Side-chain preferences of a minibinder against an Anaerolineaceae protein

The target is a pyridoxamine 5'-phosphate oxidase N-terminal domain-containing protein from Anaerolineaceae; the sequence used may represent one domain of it. The site combines a largely hydrophobic helical surface with neighboring strands and loops bearing aromatic, polar and basic side chains.

Target sequence: MMNEGQLDWLESGQFITLTTFRKNGQAVPTPVWFVWQDDRLYVYTQEQSGKAKRIRANGRALIAPSDVRGNPLGDFIDARGKILRDADKIKQVDRLFDKKYGIQRKLIGLMSRFRGGRSQATPCFLEFVLNPEKETAG

Starting minibinder, 94 residues: SFDPFFRFLHLLYLAIYALLEGDERVRVEAAYKEAVAFAKEAEREHRRKQRNGEPDDFDPLSFMQYLVDIFINQALPILREHFRRNGLGGRRRR

Co-folded model of the target and the binder:
């Protein structure tokens, strides 16, 4: 279950390591931005990304606090993920990312235009439940 | 090709550098060099996987996030502190 240290990095951390799994069980850890709201963890990515494909295929994940290079700074937590599809929730989560990473998101937009213009990957938000439902809580 | 990433990062660094002075520039240069080193290592790893036919989950969006966070999370506090002391535009009083 969640302890005080886990709550601290969920509210103040910049990166997590999100580990998703290939069909053959191979773990693929990646550092990602995230926001934490209402006992849900959200990840901003693109629909064609490997992590989005893996969560679409299976929802299993491990999540840990992380530096930008993906070095874990704490214990991994089991998580279950899905692609967020509710339009109102997507707007809410998008605002949370703008609030947490606003300047950085704008710079990424500029960098993307500098790379060659209008290549527009479709944005995708992943929603995770940490320590997913077990018959006995805890 | 990683060249657009390197060029954008360099231009961003130069713009910020121009607004700063003294030891602020030393610190932002260190952040820039860290981001360049990260990008070079990522480029080498990406090329190695392509040569060897290995699976490579390179994601340009994530990579841009990493670069921006490595550089900007260090540069923004420096820039913010500069503006609080010297006003917009980085002009010094002495």
């Amino acid at each position: 279950m969640m302890n005080e240290g886990q709550l601290d990095w969920l509210e103040s951390g910049q990166f997590i390591t999100l580990t998703t799994f290939r069909k053959n069980g191979q773990a693929v850890p990646t550092p990602v931005w995230f926001v934490w709201q209402d006992d849900r963890l959200y990840v901003y990515t693109q629909e064609q990304s490997g992590k989005a494909k893996r969560i679409r295929a299976n929802g299993r994940a491990l999540i840990a606090p992380s530096d930008v290079r993906g070095n874990p700074l704490g214990d991994f937590i089991d998580a279950r993920g899905k692609i967020l599809r509710d339009a109102d929730k997507i707007k809410q989560v998008d605002r949370l990312f703008d609030k947490k990473y606003g300047i950085q998101r704008k710079l990424i937009g500029l960098m993307s235009r500098f790379r060659g213009g209008r290549s527009q990957a479709t944005p995708c938000f992943l929603e995770f439940v940490l320590n997913p439902e077990k018959e006995t809580a805890g | 090709s990683f060249d657009p990433f390197f060029r954008f990062l360099h231009l961003l660094y130069l713009a910020i550098y121009a607004l700063l002075e003294g030891d602020e520039r030393v610190r932002v240069e260190a952040a820039y060099k860290e981001a360049v080193a990260f990008a070079k290592e990522a480029e080498r790893e990406h090329r190695r996987k392509q040569r060897n036919g290995e699976p490579d989950d390179f994601d340009p969006l994530s990579f841009m996030q990493y670069l921006v966070d490595i550089f900007i999370n260090q540069a923004l506090p420096i820039l913010r502190e500069h503006f609080r002391r010297n006003g917009l535009g980085g002009r010094r009083r002495r």

The binder meets this site mainly through helices 1 and 3, with salt bridges from helix 2 and the following loop. All structures and binding effects here are computed from modelled interfaces rather than measured. Each mutant is compared with the template, meaning the best design so far, and only beneficial mutants replace it.

1. Phe8Trp is predicted to be deleterious. In helix 1, Phe8 rests against target Leu110, Met111 and Phe114. Tryptophan keeps Met111 and reaches Leu107 but gives up the other two, and the salt bridge from binder Glu34 to target Arg69 disappears. The larger ring probably fits this surface less well.

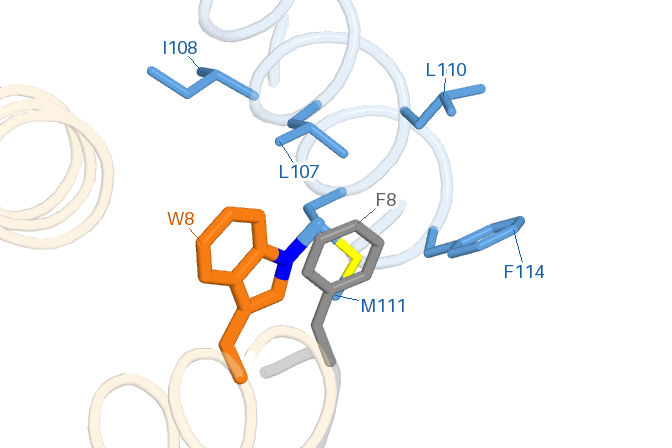
Phe8Trp beside target Leu107, Leu110, Met111 and Phe114, with the old side chain gray, the new one orange and target residues blue. These views use one predicted model apiece and draw its polar contacts as dashes; the text goes by what most predictions agree on, which may be fewer bonds.

2. Phe38Ser is predicted to be strongly deleterious. Phe38, in helix 2, has no consistent contact with the target, yet the mutant cannot be placed reliably. Contacts do not explain this; the ring may support the binder's own fold.

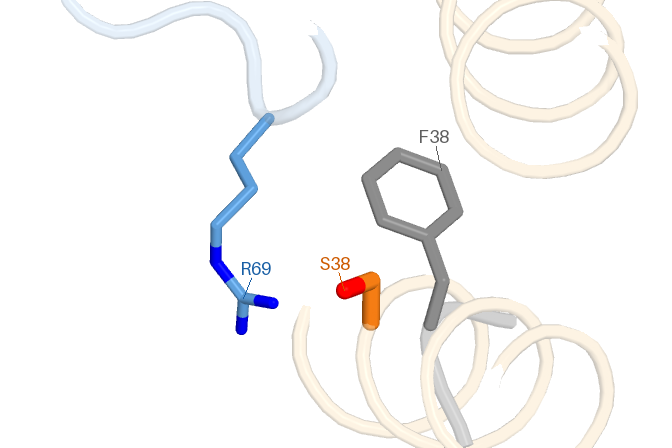
Phe38Ser, shown with target Arg69.

3. For Lys40His + Gln65Met, the predicted effect is neutral. Neither residue at position 40, in helix 2, steadily engages the target. In helix 3, methionine retains glutamine's packing against target Trp33 and Ile108 and adds Tyr44, while binder Val68 loses target Ile108. Gain and loss may cancel.

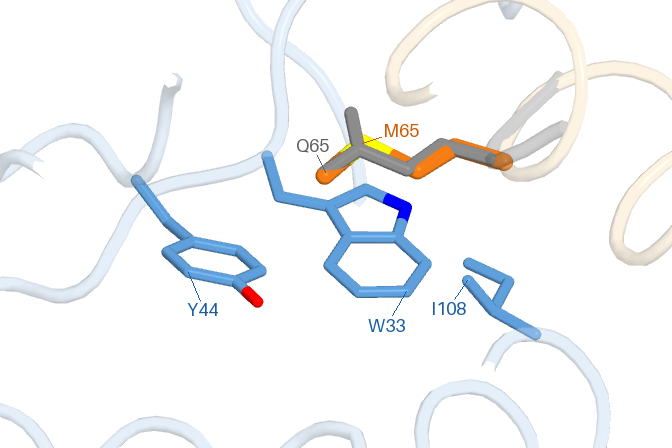
Gln65Met with target Trp33, Tyr44 and Ile108.

4. Ile72Leu is predicted to be neutral. Either isomer lets this helix 3 position lie against target Leu107, as expected of similar hydrophobic side chains. Binder Arg7 loses target Phe114, and binder Glu34 its salt bridge, at no evident cost.

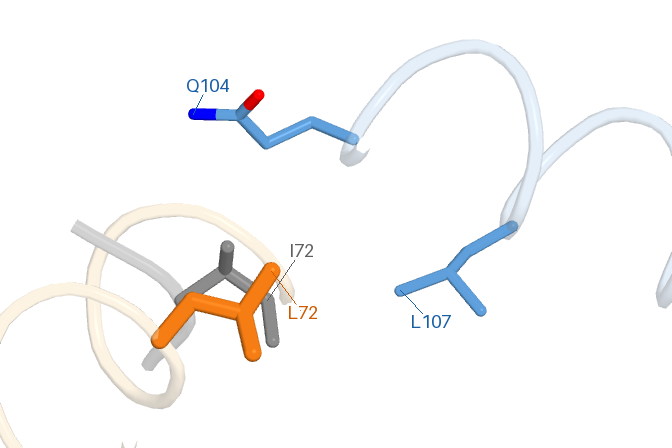
Ile72Leu near target Gln104 and Leu107.

5. The prediction for Leu11Tyr is deleterious. Both side chains reach from helix 1 to target Phe114. Elsewhere some packing is gained, and binder Tyr66 moves its hydrogen bond from the backbone of target Pro31 to that of target Val68. These shifts offer no clear explanation.

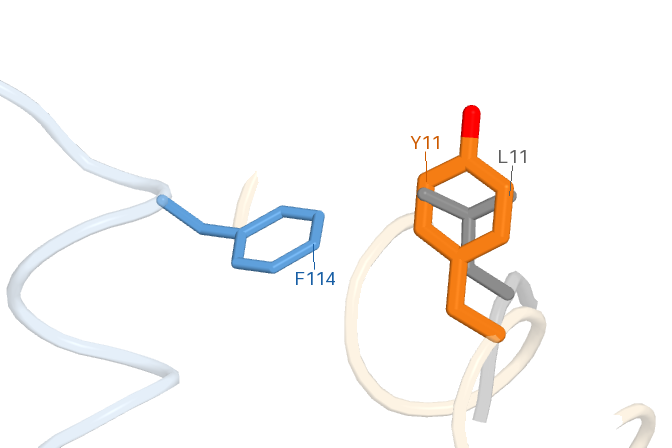
Leu11Tyr beside target Phe114.

6. Leu61Ala + Met64Val is predicted to be strongly deleterious. In the template's helix 3, Leu61 sits against target Thr45 and Gln46, while Met64 covers target Ile108, Met111 and Ser112. The mutant has no dependable binding geometry. Shortening both side chains plausibly removes important packing, but their separate effects are unknown.

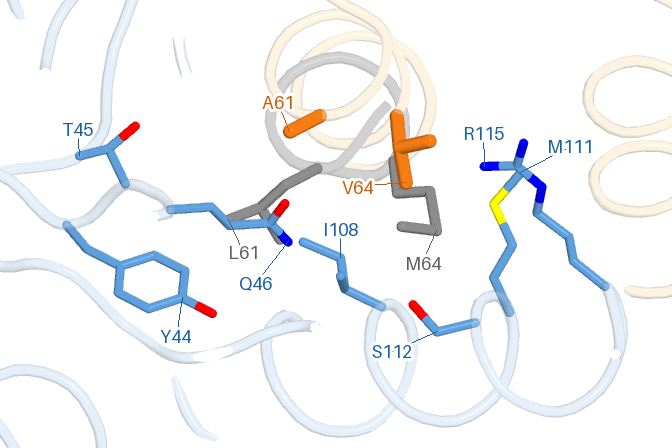
Leu61Ala + Met64Val among target Tyr44, Thr45, Gln46, Ile108, Met111 and Ser112.

7. Leu61Asn is predicted to be strongly deleterious. The modelled complex is too uncertain to assign new contacts. Asparagine may sacrifice leucine's packing against target Thr45 and Gln46 without supplying an adequate replacement interaction.

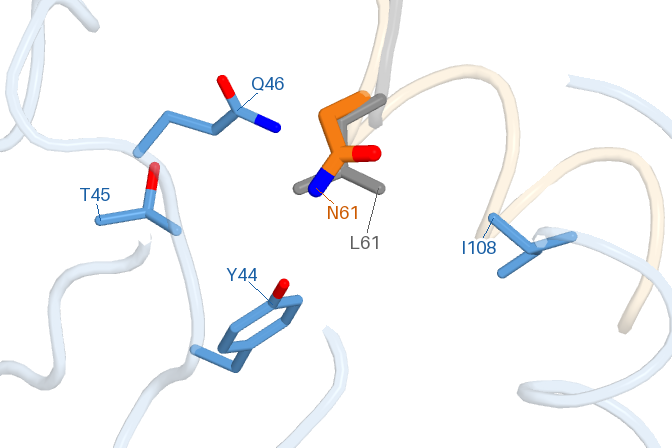
Leu61Asn with target Tyr44, Thr45, Gln46 and Ile108.

8. Tyr66Gln is predicted to be strongly beneficial and enters the template. This helix 3 position still contacts target Phe15, Pro31 and Val68, but its hydrogen bond moves from the Pro31 backbone to the Val68 backbone. Next door, binder Gln65 gains packing against target Phe15 and a hydrogen bond to the backbone of target Trp33. The slimmer, flexible amide may let the helix settle better against the strands.

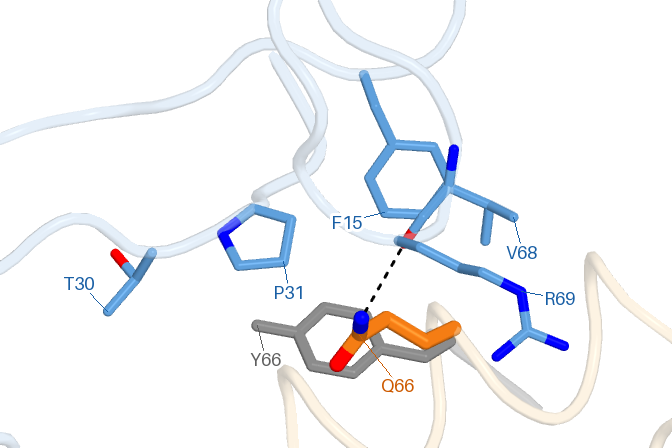
Tyr66Gln among target Phe15, Pro31 and Val68.

9. Ile70Gln is predicted to be deleterious. Isoleucine in helix 3 leans on target Val68, whereas glutamine only grazes that residue and neighboring Arg69. Target Arg69 also changes salt-bridge partner, from binder Glu34 to Glu41. The weakened hydrophobic contact is a likely cause.

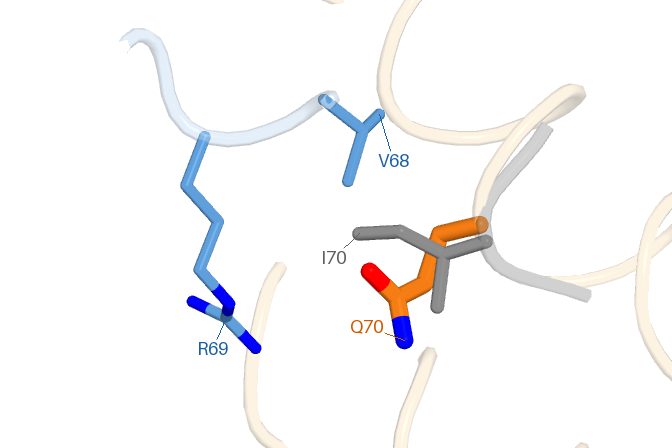
Ile70Gln near target Val68 and Arg69.

10. Together, Leu61Ile + Val68Ala are predicted to be neutral. Ile61 preserves leucine's contacts, which in this template are target Tyr44, Thr45 and Gln46. Further along helix 3, alanine keeps target Gln104 and Ile108 but loses Leu107. A new hydrogen bond from binder Gln65 to the backbone of target Tyr44 may help compensate.

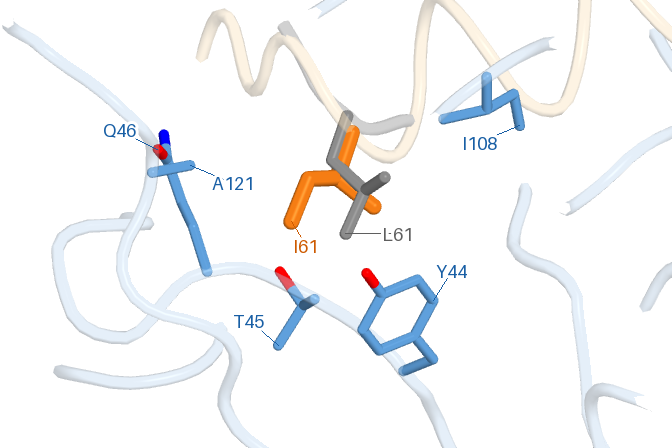
Leu61Ile with target Tyr44, Thr45 and Gln46.

11. Phe5Tyr + Val68Ile is predicted to be beneficial, and both substitutions are carried forward. In helix 1, tyrosine retains the ring's packing against target Met111 and Arg115 and adds a hydrogen bond to Arg115. Binder Ile68 keeps target Gln104 and Ile108 and, in this model, trades Leu107 for Met111. The added hydroxyl, the extra hydrophobic bulk or both could be responsible.

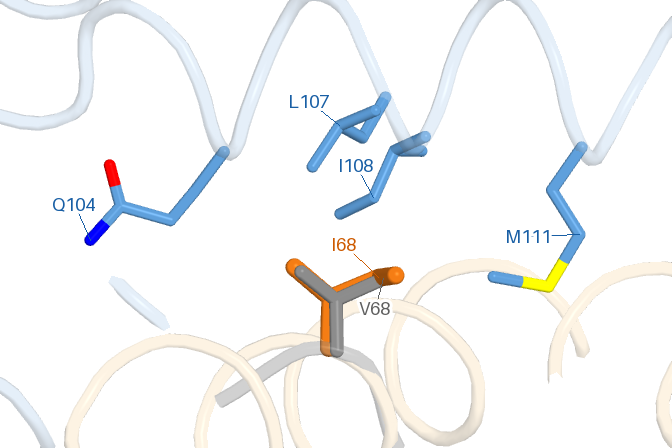
Val68Ile among target Gln104, Leu107, Ile108 and Met111.

12. A beneficial effect is predicted for Asp69Ser, which joins the template. Aspartate in helix 3 lay against target Phe15 and Val68. Serine keeps Phe15 and forms hydrogen bonds with target Trp33 and Gln104, while binder Asn73 gains one with target Gln14. A small, uncharged hydroxyl probably suits these partly hydrophobic surroundings better than a carboxylate, which is costly to remove from water.

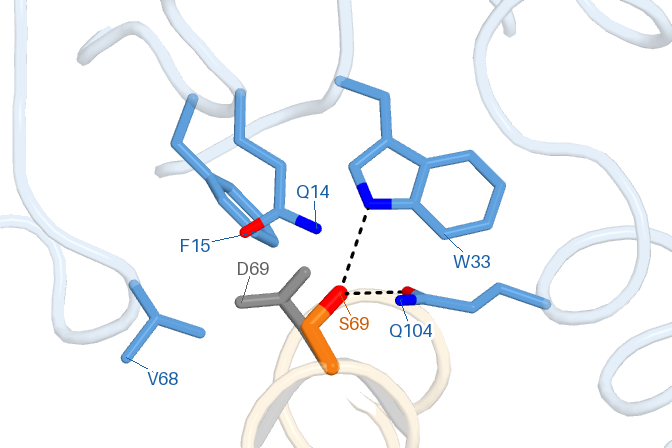
Asp69Ser with target Gln14, Phe15, Trp33 and Gln104.

13. Leu12Tyr is predicted to be neutral. Tyrosine maintains this helix 1 contact with target Leu107 and adds a hydrogen bond to its backbone. However, binder Arg7 and Leu11 lose target Phe114, and binder Phe8 loses target Leu107, perhaps offsetting the new bond.

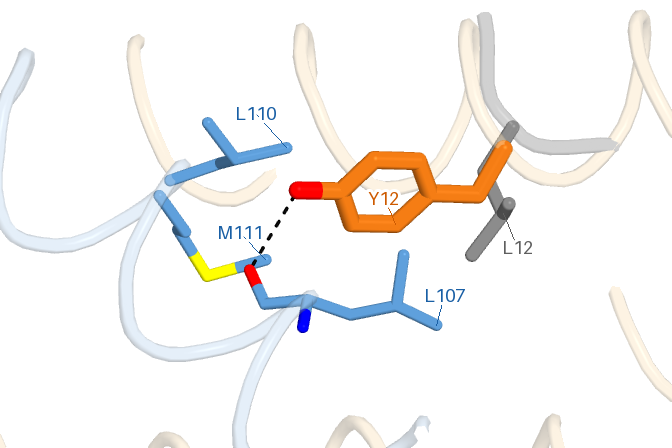
Leu12Tyr beside target Leu107, Leu110 and Met111.

14. For Arg7Met, the prediction is neutral. Both side chains extend from helix 1 to target Phe114, and other contacts are unchanged. This suggests that the contact relies on arginine's long side chain more than on its charge.

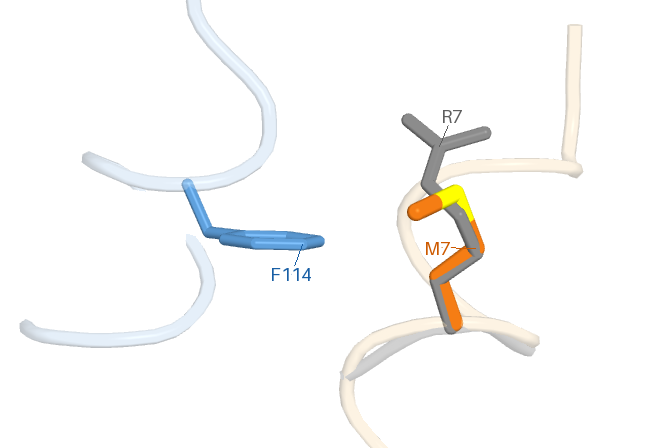
Arg7Met next to target Phe114.

15. Ile72Arg is predicted to be deleterious. Isoleucine touches target Gln104 and Leu107; arginine retains only Gln104, which also loses its hydrogen bond with binder Asn73. Since leucine was tolerated here and kept the Leu107 contact, the position appears to prefer a hydrophobic side chain.

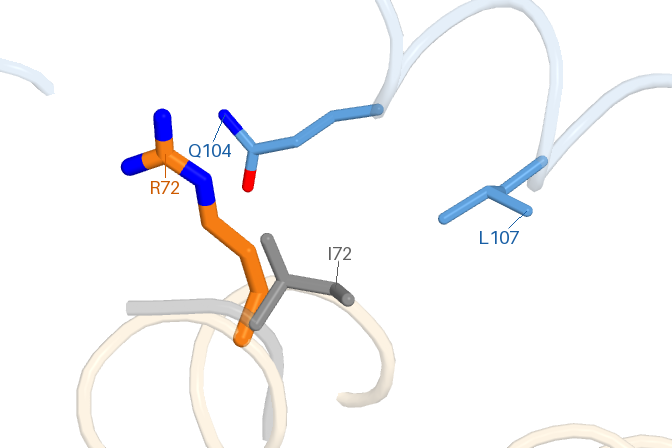
Ile72Arg near target Gln104 and Leu107.

16. Pro4Glu is predicted to be neutral. Glutamate, early in helix 1, rests against target Arg115 as proline did. No salt bridge appears despite the opposite charges, which may explain the lack of benefit.

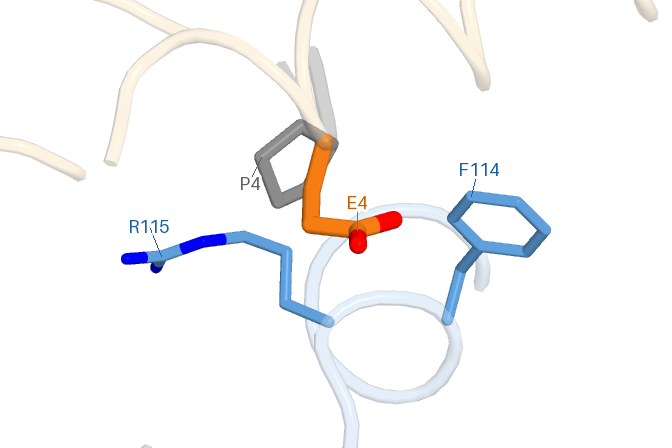
Pro4Glu with target Phe114 and Arg115.

17. The predicted effect of Leu61Asp is neutral, so leucine stays. Packing against target Tyr44, Thr45 and Gln46 gives way to hydrogen bonds with Thr45 and the Gln46 backbone, plus a salt bridge with target Lys51. These interactions seem to repay the lost packing. Asparagine is similar in size but cannot form that salt bridge, a possible reason it fared so much worse in an earlier template.

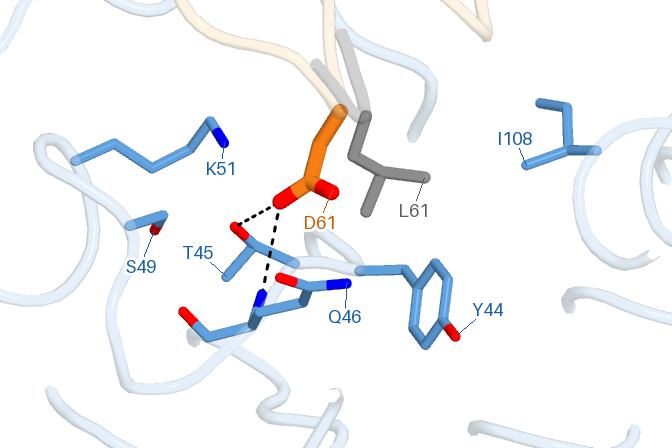
Leu61Asp among target Tyr44, Thr45, Gln46 and Lys51.

The best design overall carries Phe5Tyr + Tyr66Gln + Val68Ile + Asp69Ser. It is predicted to be far better than the start, and its interface is modelled with confidence.

Final sequence: SFDPYFRFLHLLYLAIYALLEGDERVRVEAAYKEAVAFAKEAEREHRRKQRNGEPDDFDPLSFMQQLISIFINQALPILREHFRRNGLGGRRRR

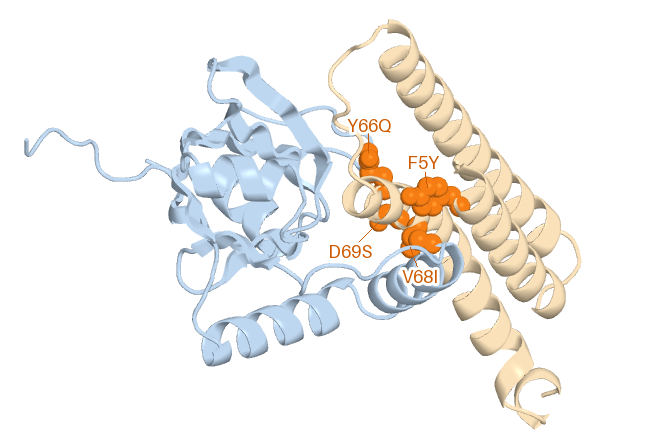
The whole final complex, with the target pale blue, the binder pale orange and side chains that differ from the start as orange spheres.

Against the target's helical surface, from Leu107 to Phe114, the predictions favor well-fitted hydrophobic side chains: binder Phe8, Leu11 and Leu12 in helix 1, and Met64, Ile68 and Ile72 in helix 3. Binder Tyr5 and Ile68 are favored as a pair, although the tyrosine's hydrogen bond is absent from the final model.

Toward the strands and loops, they favor uncharged hydrogen-bonding residues, particularly binder Gln66 and Ser69, with hydrophobic Ile70 against target Val68. Binder position 61 accepts either aliphatic packing or an aspartate that pairs with target Lys51. Binder Glu34, Asp57 and Asp59 form salt bridges with target Arg69, Arg22 and Lys51 respectively, though none was substituted.

The predictions argue against larger aromatic side chains at binder positions 8 and 11, asparagine at 61, shortening 61 and 64 together, glutamine at 70 and arginine at 72. They also favor keeping binder Phe38, even though it makes no steady contact in the final interface.